A binder for this site must solve a problem of mixed chemistry. The target, a DUF1292 domain-containing protein from Vallitalea, is strongly acidic, and its nonpolar side chains lie among carboxylates on a surface formed from helices, strands and loops. Covering nonpolar groups is generally favorable, whereas removing water from charged ones is costly, and here it is hard to do one without the other.

Target sequence: METIVFTFEETGEDVEFAILSSLEYEEETYLLAVEKDELELDDMTAYVLKAISLDGEDVIYEIVDDDDELLPVSEKLMDLVEDIDIDM

The starting design, an 89-residue minibinder: RRIKFEFELLGGGLIIKRYRDDDDEVDDKVALKLLKKAFKIFIELILALREEDEDEIERERVKSKDGIIFITFIKKGNNYKMKAIIEPN

The two are predicted to dock like this:
């Protein structure tokens, strides 16, 4: 299971996210991700994240909040989610 | 026999929530197909309505070969929400 670490700006808290699907679109990398601890829960919440390359080749992830970017990317990411058992 | 999803588009991004009863014997592959269809409908409704100023509530029953999706779509300002109840065949 592939994961990444995302840092929430509001709290500075590092949270591990499991990747449900990934997409390269127009040379950007996007992830559909859910908190790892939520994978076994009845209720889970997924987010769309974008990989941001920094000068010096570091990568950070940000939540995508631009509707024009978000709508087509989220549809494609949802289509890429593969066979998921009842505990998705 | 039902799985409920909520989709929200708001200033903090896109949120997808799943709610299920552990006792349900729903085929996950069928549920995923219906989820994808419901999400596509969510996106299409947003694109159709985002240029309008008025708030909107729409309720629909969508039949497919894999089951039925009961949707409630809500537009309030620039915020969008859909509740989808999925009944696989």
């Amino acid at each position: 299971m592939e994961t990444i670490v995302f840092t929430f700006e509001e709290t500075g808290e590092d949270v591990e996210f499991a990747i449900l699907s990934s997409l390269e679109y127009e040379e950007e990398t996007y992830l559909l991700a859910v908190e790892k601890d939520e994978l076994e829960l009845d209720d889970m919440t997924a987010y769309v994240l974008k990989a941001i390359s920094l000068d010096g080749e570091d990568v950070i992830y940000e939540i995508v909040d631009d509707d024009d970017e978000l709508l087509p990317v989220s549809e494609k990411l949802m289509d890429l989610v593969e066979d998921i058992d009842i505990d998705m | 026999r039902r799985i409920k999803f909520e989709f929200e588009l708001l200033g903090g991004g896109l949120i997808i929530k799943r709610y299920r009863d552990d006792d349900d014997e729903v085929d996950d592959k069928v549920a995923l197909k219906l989820l994808k269809k419901a999400f596509k409908i969510f996106i299409e409704l947003i694109l159709a309505l985002r240029e309008e100023d008025e708030d909107e509530i729409e309720r629909e029953r969508v039949k497919s070969k894999d089951g039925i999706i009961f949707i409630t779509f809500i537009k309030k300002g620039n915020n969008y929400k859909m509740k989808a109840i999925i009944e696989p065949n």

All structures are predictions, and every effect on binding is computed from them rather than measured. Substitutions always refer to the binder, and each variant is made from the running best, initially the starting design. In that design, the binder's second strand pairs with a target strand at M44 and A46, while its first helix lies along the target surface from D68 to I86.

## Variant 1: D28E

D28E lengthens an acidic side chain in the first helix that rests against target I86. On a first reading, the substitution seems neutral for predicted binding, and it is not kept. E28 only grazes target I84. Elsewhere, binder R18 gains contact with target D87 and binder K29 leaves target D83, small changes that may offset one another.

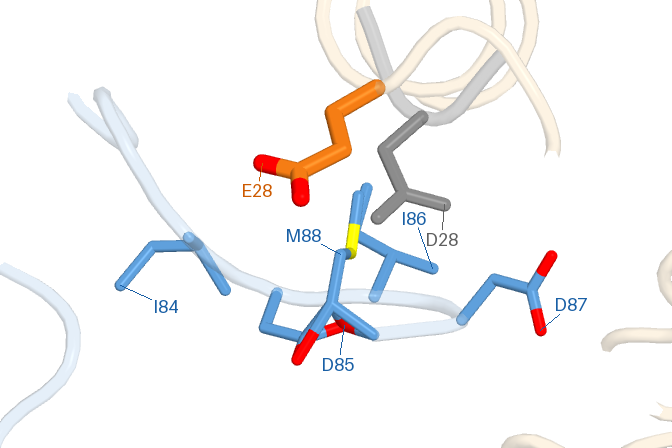
D28E beside target I84 through M88, with the old side chain in gray, the new one in orange and target residues in blue. Throughout, dashed lines are the polar contacts of just the one model drawn; the text counts only contacts that most of the models share.

## Variant 2: D28E/L47M

The same replacement of D28, next to target I86, is combined with L47M, farther along the helix where the leucine brushes target L71. Set against the running best, the variant is indistinguishable in computed binding, and neither substitution is retained. E28 now sits near the like charge of target D85, M47 is as marginal to target L71 as the leucine was, and binder R50 gains contact with that residue. Neither new side chain appears to bury much more surface.

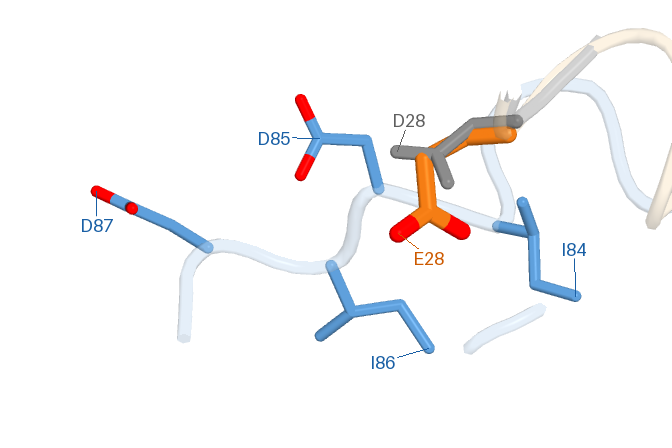
D28E with target I84, D85, I86 and D87.

## Variant 3: F39L

F39L removes an aromatic ring in the first helix that lies against target S74, E75 and M78. The substitution is predicted to be detrimental to binding, so the phenylalanine stays. Of those partners, L39 reaches only M78, although binder I43 picks up target E75. The likely explanation is that leucine, while still nonpolar, cannot cover as much of the target helix as a broad ring.

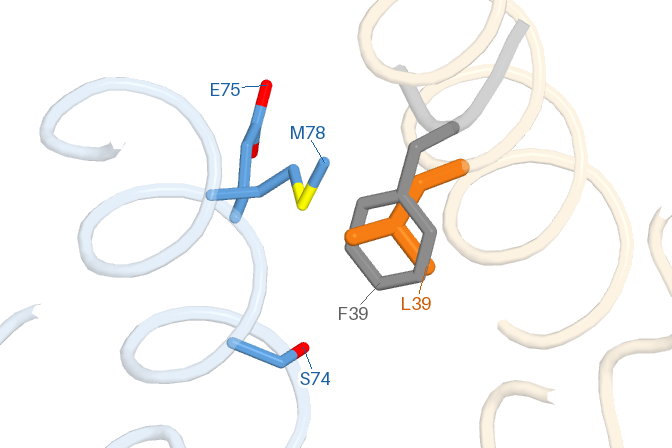
F39L with target S74, E75 and M78.

## Variant 4: R18L

R18L replaces a second-strand arginine that shares a backbone hydrogen bond with target M44 and contacts both M44 and M88. Modelled binding seems unaffected, and the running best stands. L18 keeps the bond and the contact with target M44 but loses M88, while binder R20 bonds to the backbone of target D85. Strand pairing does not require an arginine side chain, which may explain the tolerance in this pose.

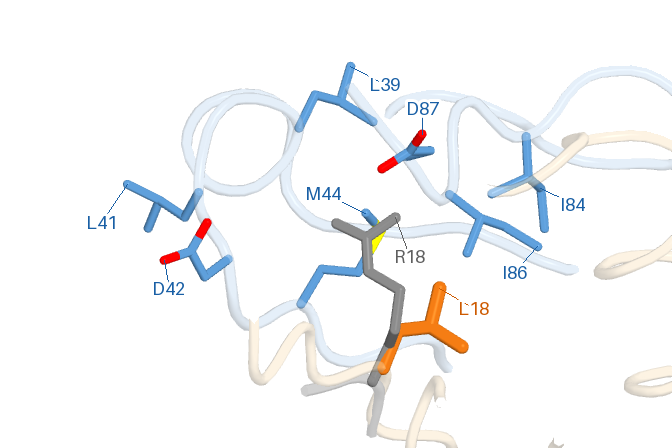
R18L with nearby target residues, including L39, D42, M44 and I86.

## Variant 5: R50K

R50K alters the first-helix residue that forms a salt bridge with target D68. Compared with the running best, the variant shows no clear difference in predicted binding and is set aside. K50 forms the same bridge, suggesting that either positive side chain can serve this carboxylate.

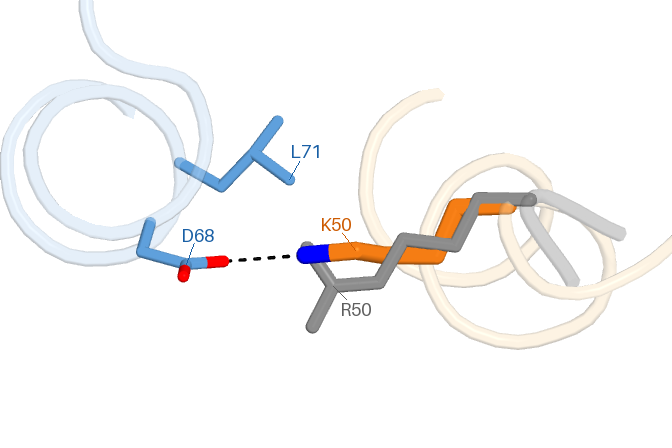
R50K with target D68 and L71.

## Variant 6: D53K

D53K reverses the charge of a loop residue that has no consistent partner on the target. The substitution is expected to be neutral for binding and is not adopted. K53 is equally unengaged, and binder K29 loses its contact with target D83. Even against so acidic a protein, a positive charge away from the interface apparently offers little.

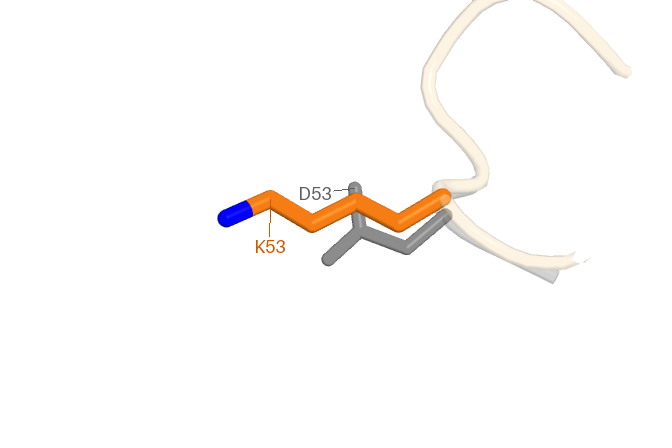
D53K, with no target residue near enough to be drawn.

## Variant 7: G13A/F39Y

G13A adds a methyl group to a second-strand glycine that skims target V64, D65 and L70, while F39Y adds a hydroxyl to the ring lying on target S74, E75 and M78. Together they seem to help predicted binding, and the variant becomes the running best.

A13 rests against target Y47, and Y39 keeps the ring's contacts while forming a hydrogen bond with target S74. The pose also shifts, changing the register of the paired strands. Binder L14 leaves target L70 and takes over the backbone bond to target A46 from binder I16, which in turn replaces binder R18 as the backbone partner of target M44. The new side-chain contacts and the new register could all contribute, and the gain cannot be assigned to either substitution alone.

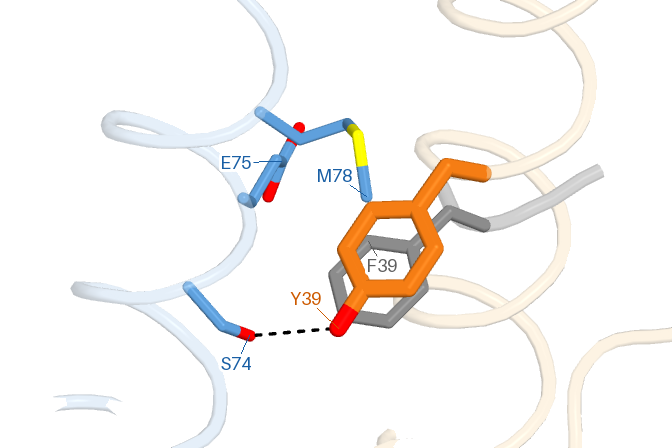
F39Y with target S74, E75 and M78.

## Variant 8: G12E

G12E gives a side chain to a loop glycine that only loosely approaches target A46, Y47, I63, V64, D65 and L70. Set against the running best, the variant is superior in computed binding, and G12E is carried forward. E12 lies against target Y47, I63 and D65, and binder E44 no longer sits close to the like charge of target E75. Although glutamate adds negative charge near an acidic surface, its methylene groups probably supply packing that glycine cannot.

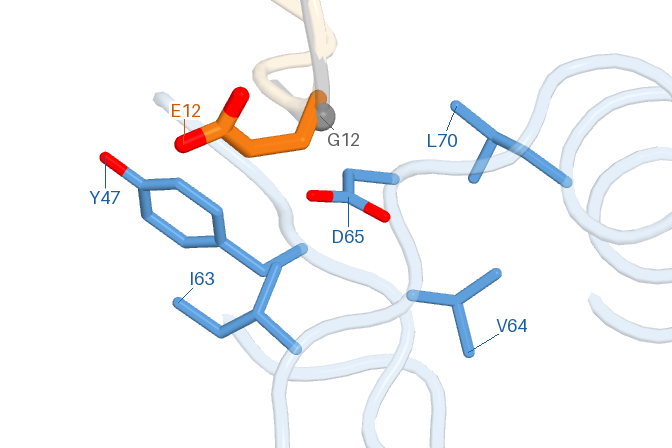
G12E with target Y47, I63, V64, D65 and L70.

## Variant 9: A13S

A13S places a hydroxyl on the methyl group that meets target Y47. Relative to the running best, the substitution is predicted to be severely detrimental to binding, and alanine is retained. S13 makes no lasting contact, and the neighboring E12 loses target Y47 and sits near the like charge of target D65. A polar group seems poorly suited to this spot against the aromatic ring, and the disturbance of the adjacent residue may explain why one added atom costs so much.

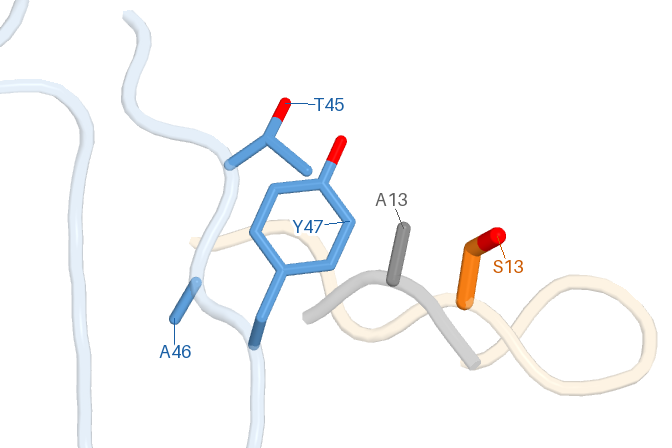
A13S with target T45, A46 and Y47.

## Variant 10: K81T

K81T removes a positive charge from the fifth strand, at a position that does not engage the target. The change seems neutral for modelled binding and is left behind. T81 also lies outside the interface, which probably accounts for the result. Binder E44 again approaches target E75, without evident cost.

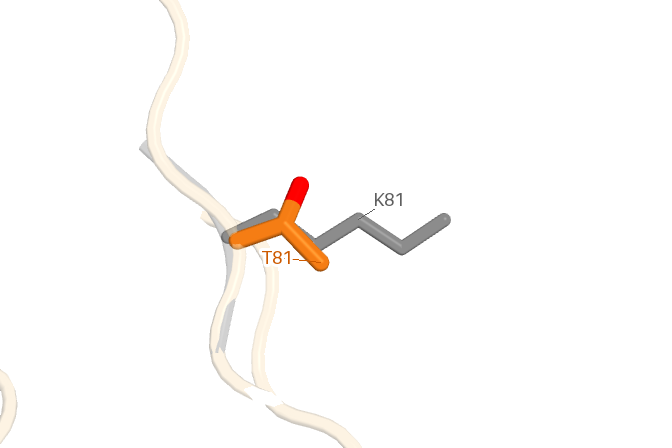
K81T, with no target residue within drawing range.

## Variant 11: K40R/E51K

K40R changes a first-helix lysine that leans on target E75, and E51K reverses a loop charge with no regular target partner. The variant's predicted binding cannot be distinguished from that of the running best, so both are dropped. R40 keeps the contact and forms salt bridges with target E75 and D79, while K51 remains unengaged. The bridges may be offset by the cost of desolvation, or by binder E44 coming close to target E75.

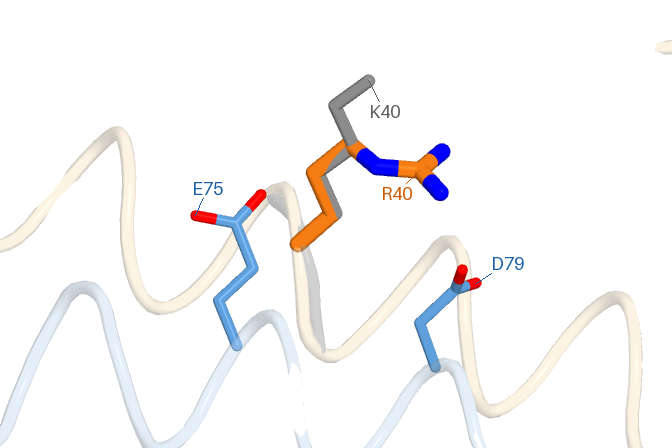
K40R with target E75 and D79.

## Variant 12: I15L

I15L moves the branch point of a second-strand side chain in light contact with target M44 and T45. It is computed to be neutral for binding, and isoleucine stays. L15 settles against target T45, binder I3 reaches target I86, and binder R18 bonds to the backbone of target D85. These added contacts leave the lack of improvement unexplained.

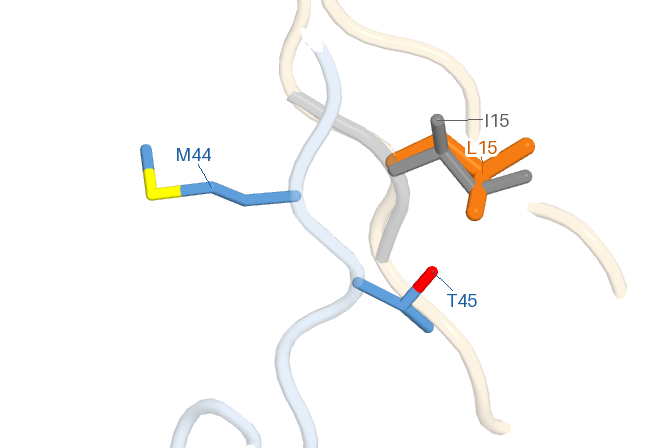
I15L with target M44 and T45.

## Variant 13: L35F

L35F enlarges a first-helix leucine that scarcely reaches target M78. The substitution appears to help predicted binding and joins the running best. F35 meets target I86, in the C-terminal loop. In addition, binder I3 contacts target D87, and binder R18 lies against target M44 and bonds to the backbone of target L39. The ring plausibly spans a gap that leucine leaves open, helping to seat this end of the interface.

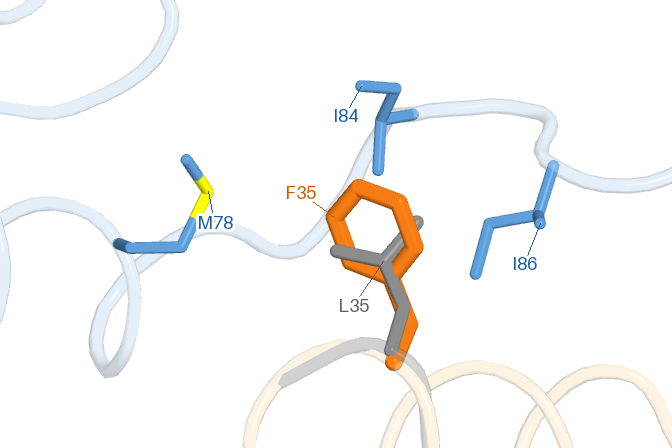
L35F with target M78, I84 and I86.

## Variant 14: F5L

F5L shrinks a first-strand residue that makes no persistent contact with the target. Beside the running best, the variant is equivalent in modelled binding and is not taken up. L5 reaches target I86, and binder F35 adds contact with target M78. Because other binder residues already cover both, little new surface may be buried.

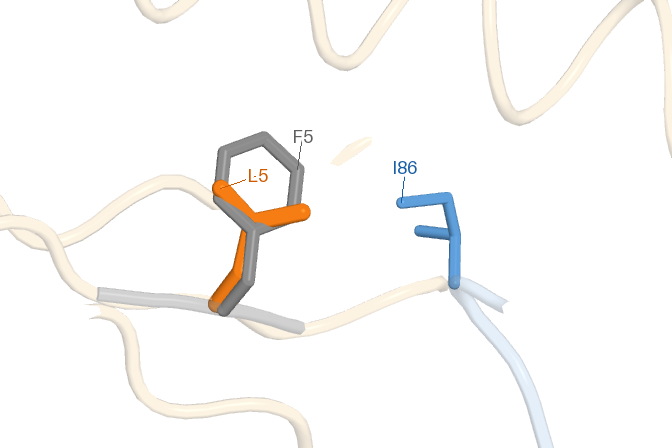
F5L with target I86.

## Variant 15: R1L

R1L makes the N-terminal side chain nonpolar, where the arginine has no settled target partner. The expected effect on binding is neutral, and the running best is unchanged. L1 finds no partner either, as might be anticipated at a chain end on the margin of the interface.

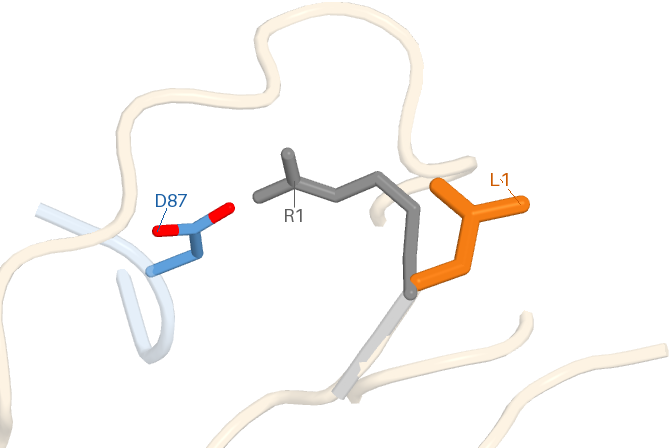
R1L with target D87.

## Variant 16: I3Y/K17P

I3Y replaces a first-strand isoleucine touching target I86 and D87, and K17P replaces a second-strand lysine lying against target D43. The pair seems to hurt predicted binding and is discarded. Y3 loses hold of the target, and P17 only brushes target D42, D43 and M44. Binder R18 gives up its contact with target M44 and its bonds to the backbone of target L41 and D85. New contacts from binder R18 to target D42 and from binder F35 to target M78 do not compensate.

Proline lacks an amide hydrogen and constrains the backbone, so it may distort the strand, while tyrosine may fit poorly beside the target's C-terminal loop. The two effects cannot be separated here.

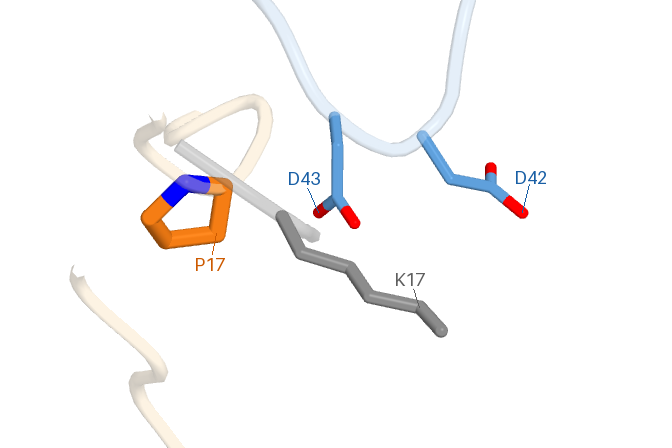
K17P with target D42 and D43.

## Variant 17: R20Q

R20Q neutralizes a loop arginine that forms a salt bridge with target D42 and touches target M88. Set against the running best, the variant is indistinguishable in computed binding, and arginine remains. Q20 keeps the contact with target M88 but loses the bridge, which suggests that this ion pair contributes little net stability.

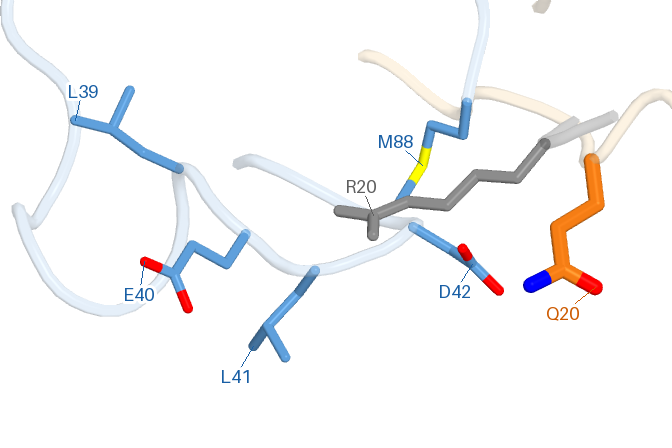
R20Q with target L39 through D42 and M88.

## Variant 18: A13M/L14F

A13M/L14F enlarges adjacent second-strand residues: the alanine against target Y47, and the leucine that contacts target A46 and pairs with its backbone. The combination is predicted to be neutral for binding and is not carried forward. M13 keeps target Y47 and adds T45, F14 preserves its interactions with target A46 and extends to L70 and S74, and binder F35 gains target I84. There seems to be room for larger nonpolar groups here, at least in combination, though the contacts do not reveal why they bring no benefit.

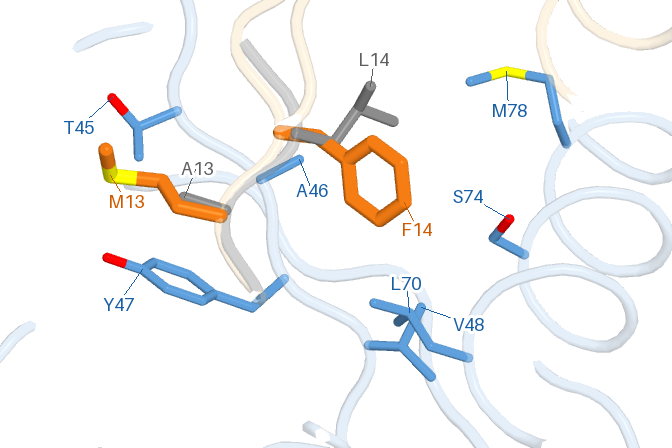
A13M and L14F with target residues including T45, A46, Y47, L70 and S74.

## Variant 19: I16W

I16W introduces an indole at a second-strand position that contacts target M44 and shares a backbone hydrogen bond with it. Modelled binding appears to suffer, and isoleucine is kept. W16 preserves both interactions and also reaches target L20, M78 and I84, so lost contacts do not explain the result. One possibility is that the bulky ring crowds the space between the target's strand and helix.

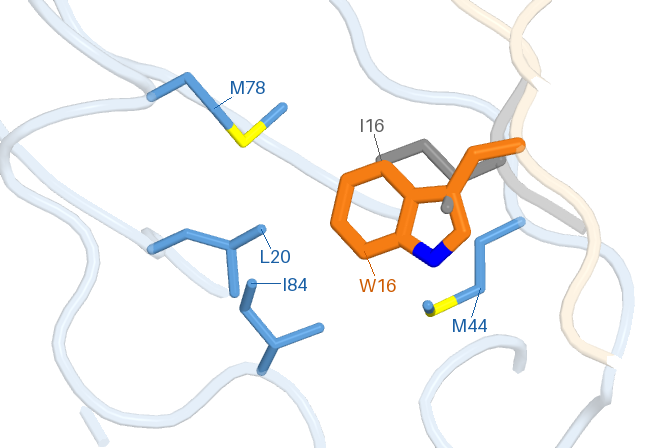
I16W with target L20, M44, M78 and I84.

## The final design and the preferences of the site

The best design overall is variant 13, which carries G12E/G13A/L35F/F39Y. It is predicted to bind far better than the starting design, and its interface is modelled with confidence.

Final sequence: RRIKFEFELLGEALIIKRYRDDDDEVDDKVALKLFKKAYKIFIELILALREEDEDEIERERVKSKDGIIFITFIKKGNNYKMKAIIEPN

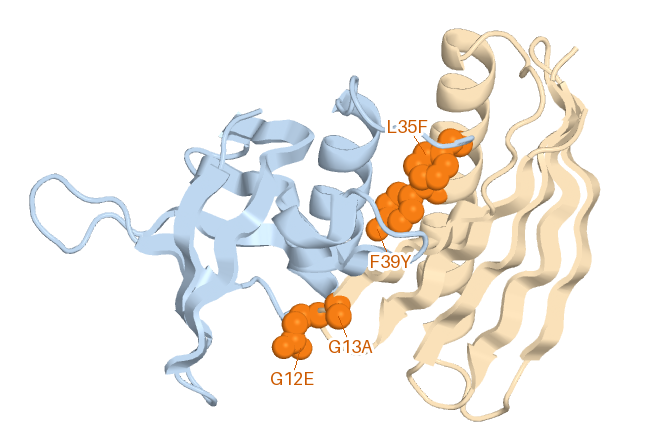
The whole final complex, with the target in pale blue, the binder in pale orange and side chains that differ from the start as orange spheres.

The predictions favor a binder that joins strand pairing to well-fitted side-chain packing. The backbones of binder L14, I16 and R18 pair with target A46, M44 and D42, respectively. Beside target Y47, binder position 12 does better with glutamate than with glycine, probably because of its reach, and position 13 favors a nonpolar group, for which alanine suffices. On the binder helix, aromatic rings are preferred to leucine at position 35, against target I86, and at position 39, against target S74, E75 and M78. Binder I43, I46 and L47 continue this nonpolar face over target L71, and either arginine or lysine at binder position 50 can pair with target D68.

The predictions argue most strongly against serine at binder position 13, and also against leucine at 39, tryptophan at 16, and the combination of tyrosine at 3 with proline at 17. Extra salt bridges and charge changes away from the interface bring no clear computed gain. Despite its acidity, this target appears to reward a close fit around the paired strand and along the helix more than it rewards added positive charge.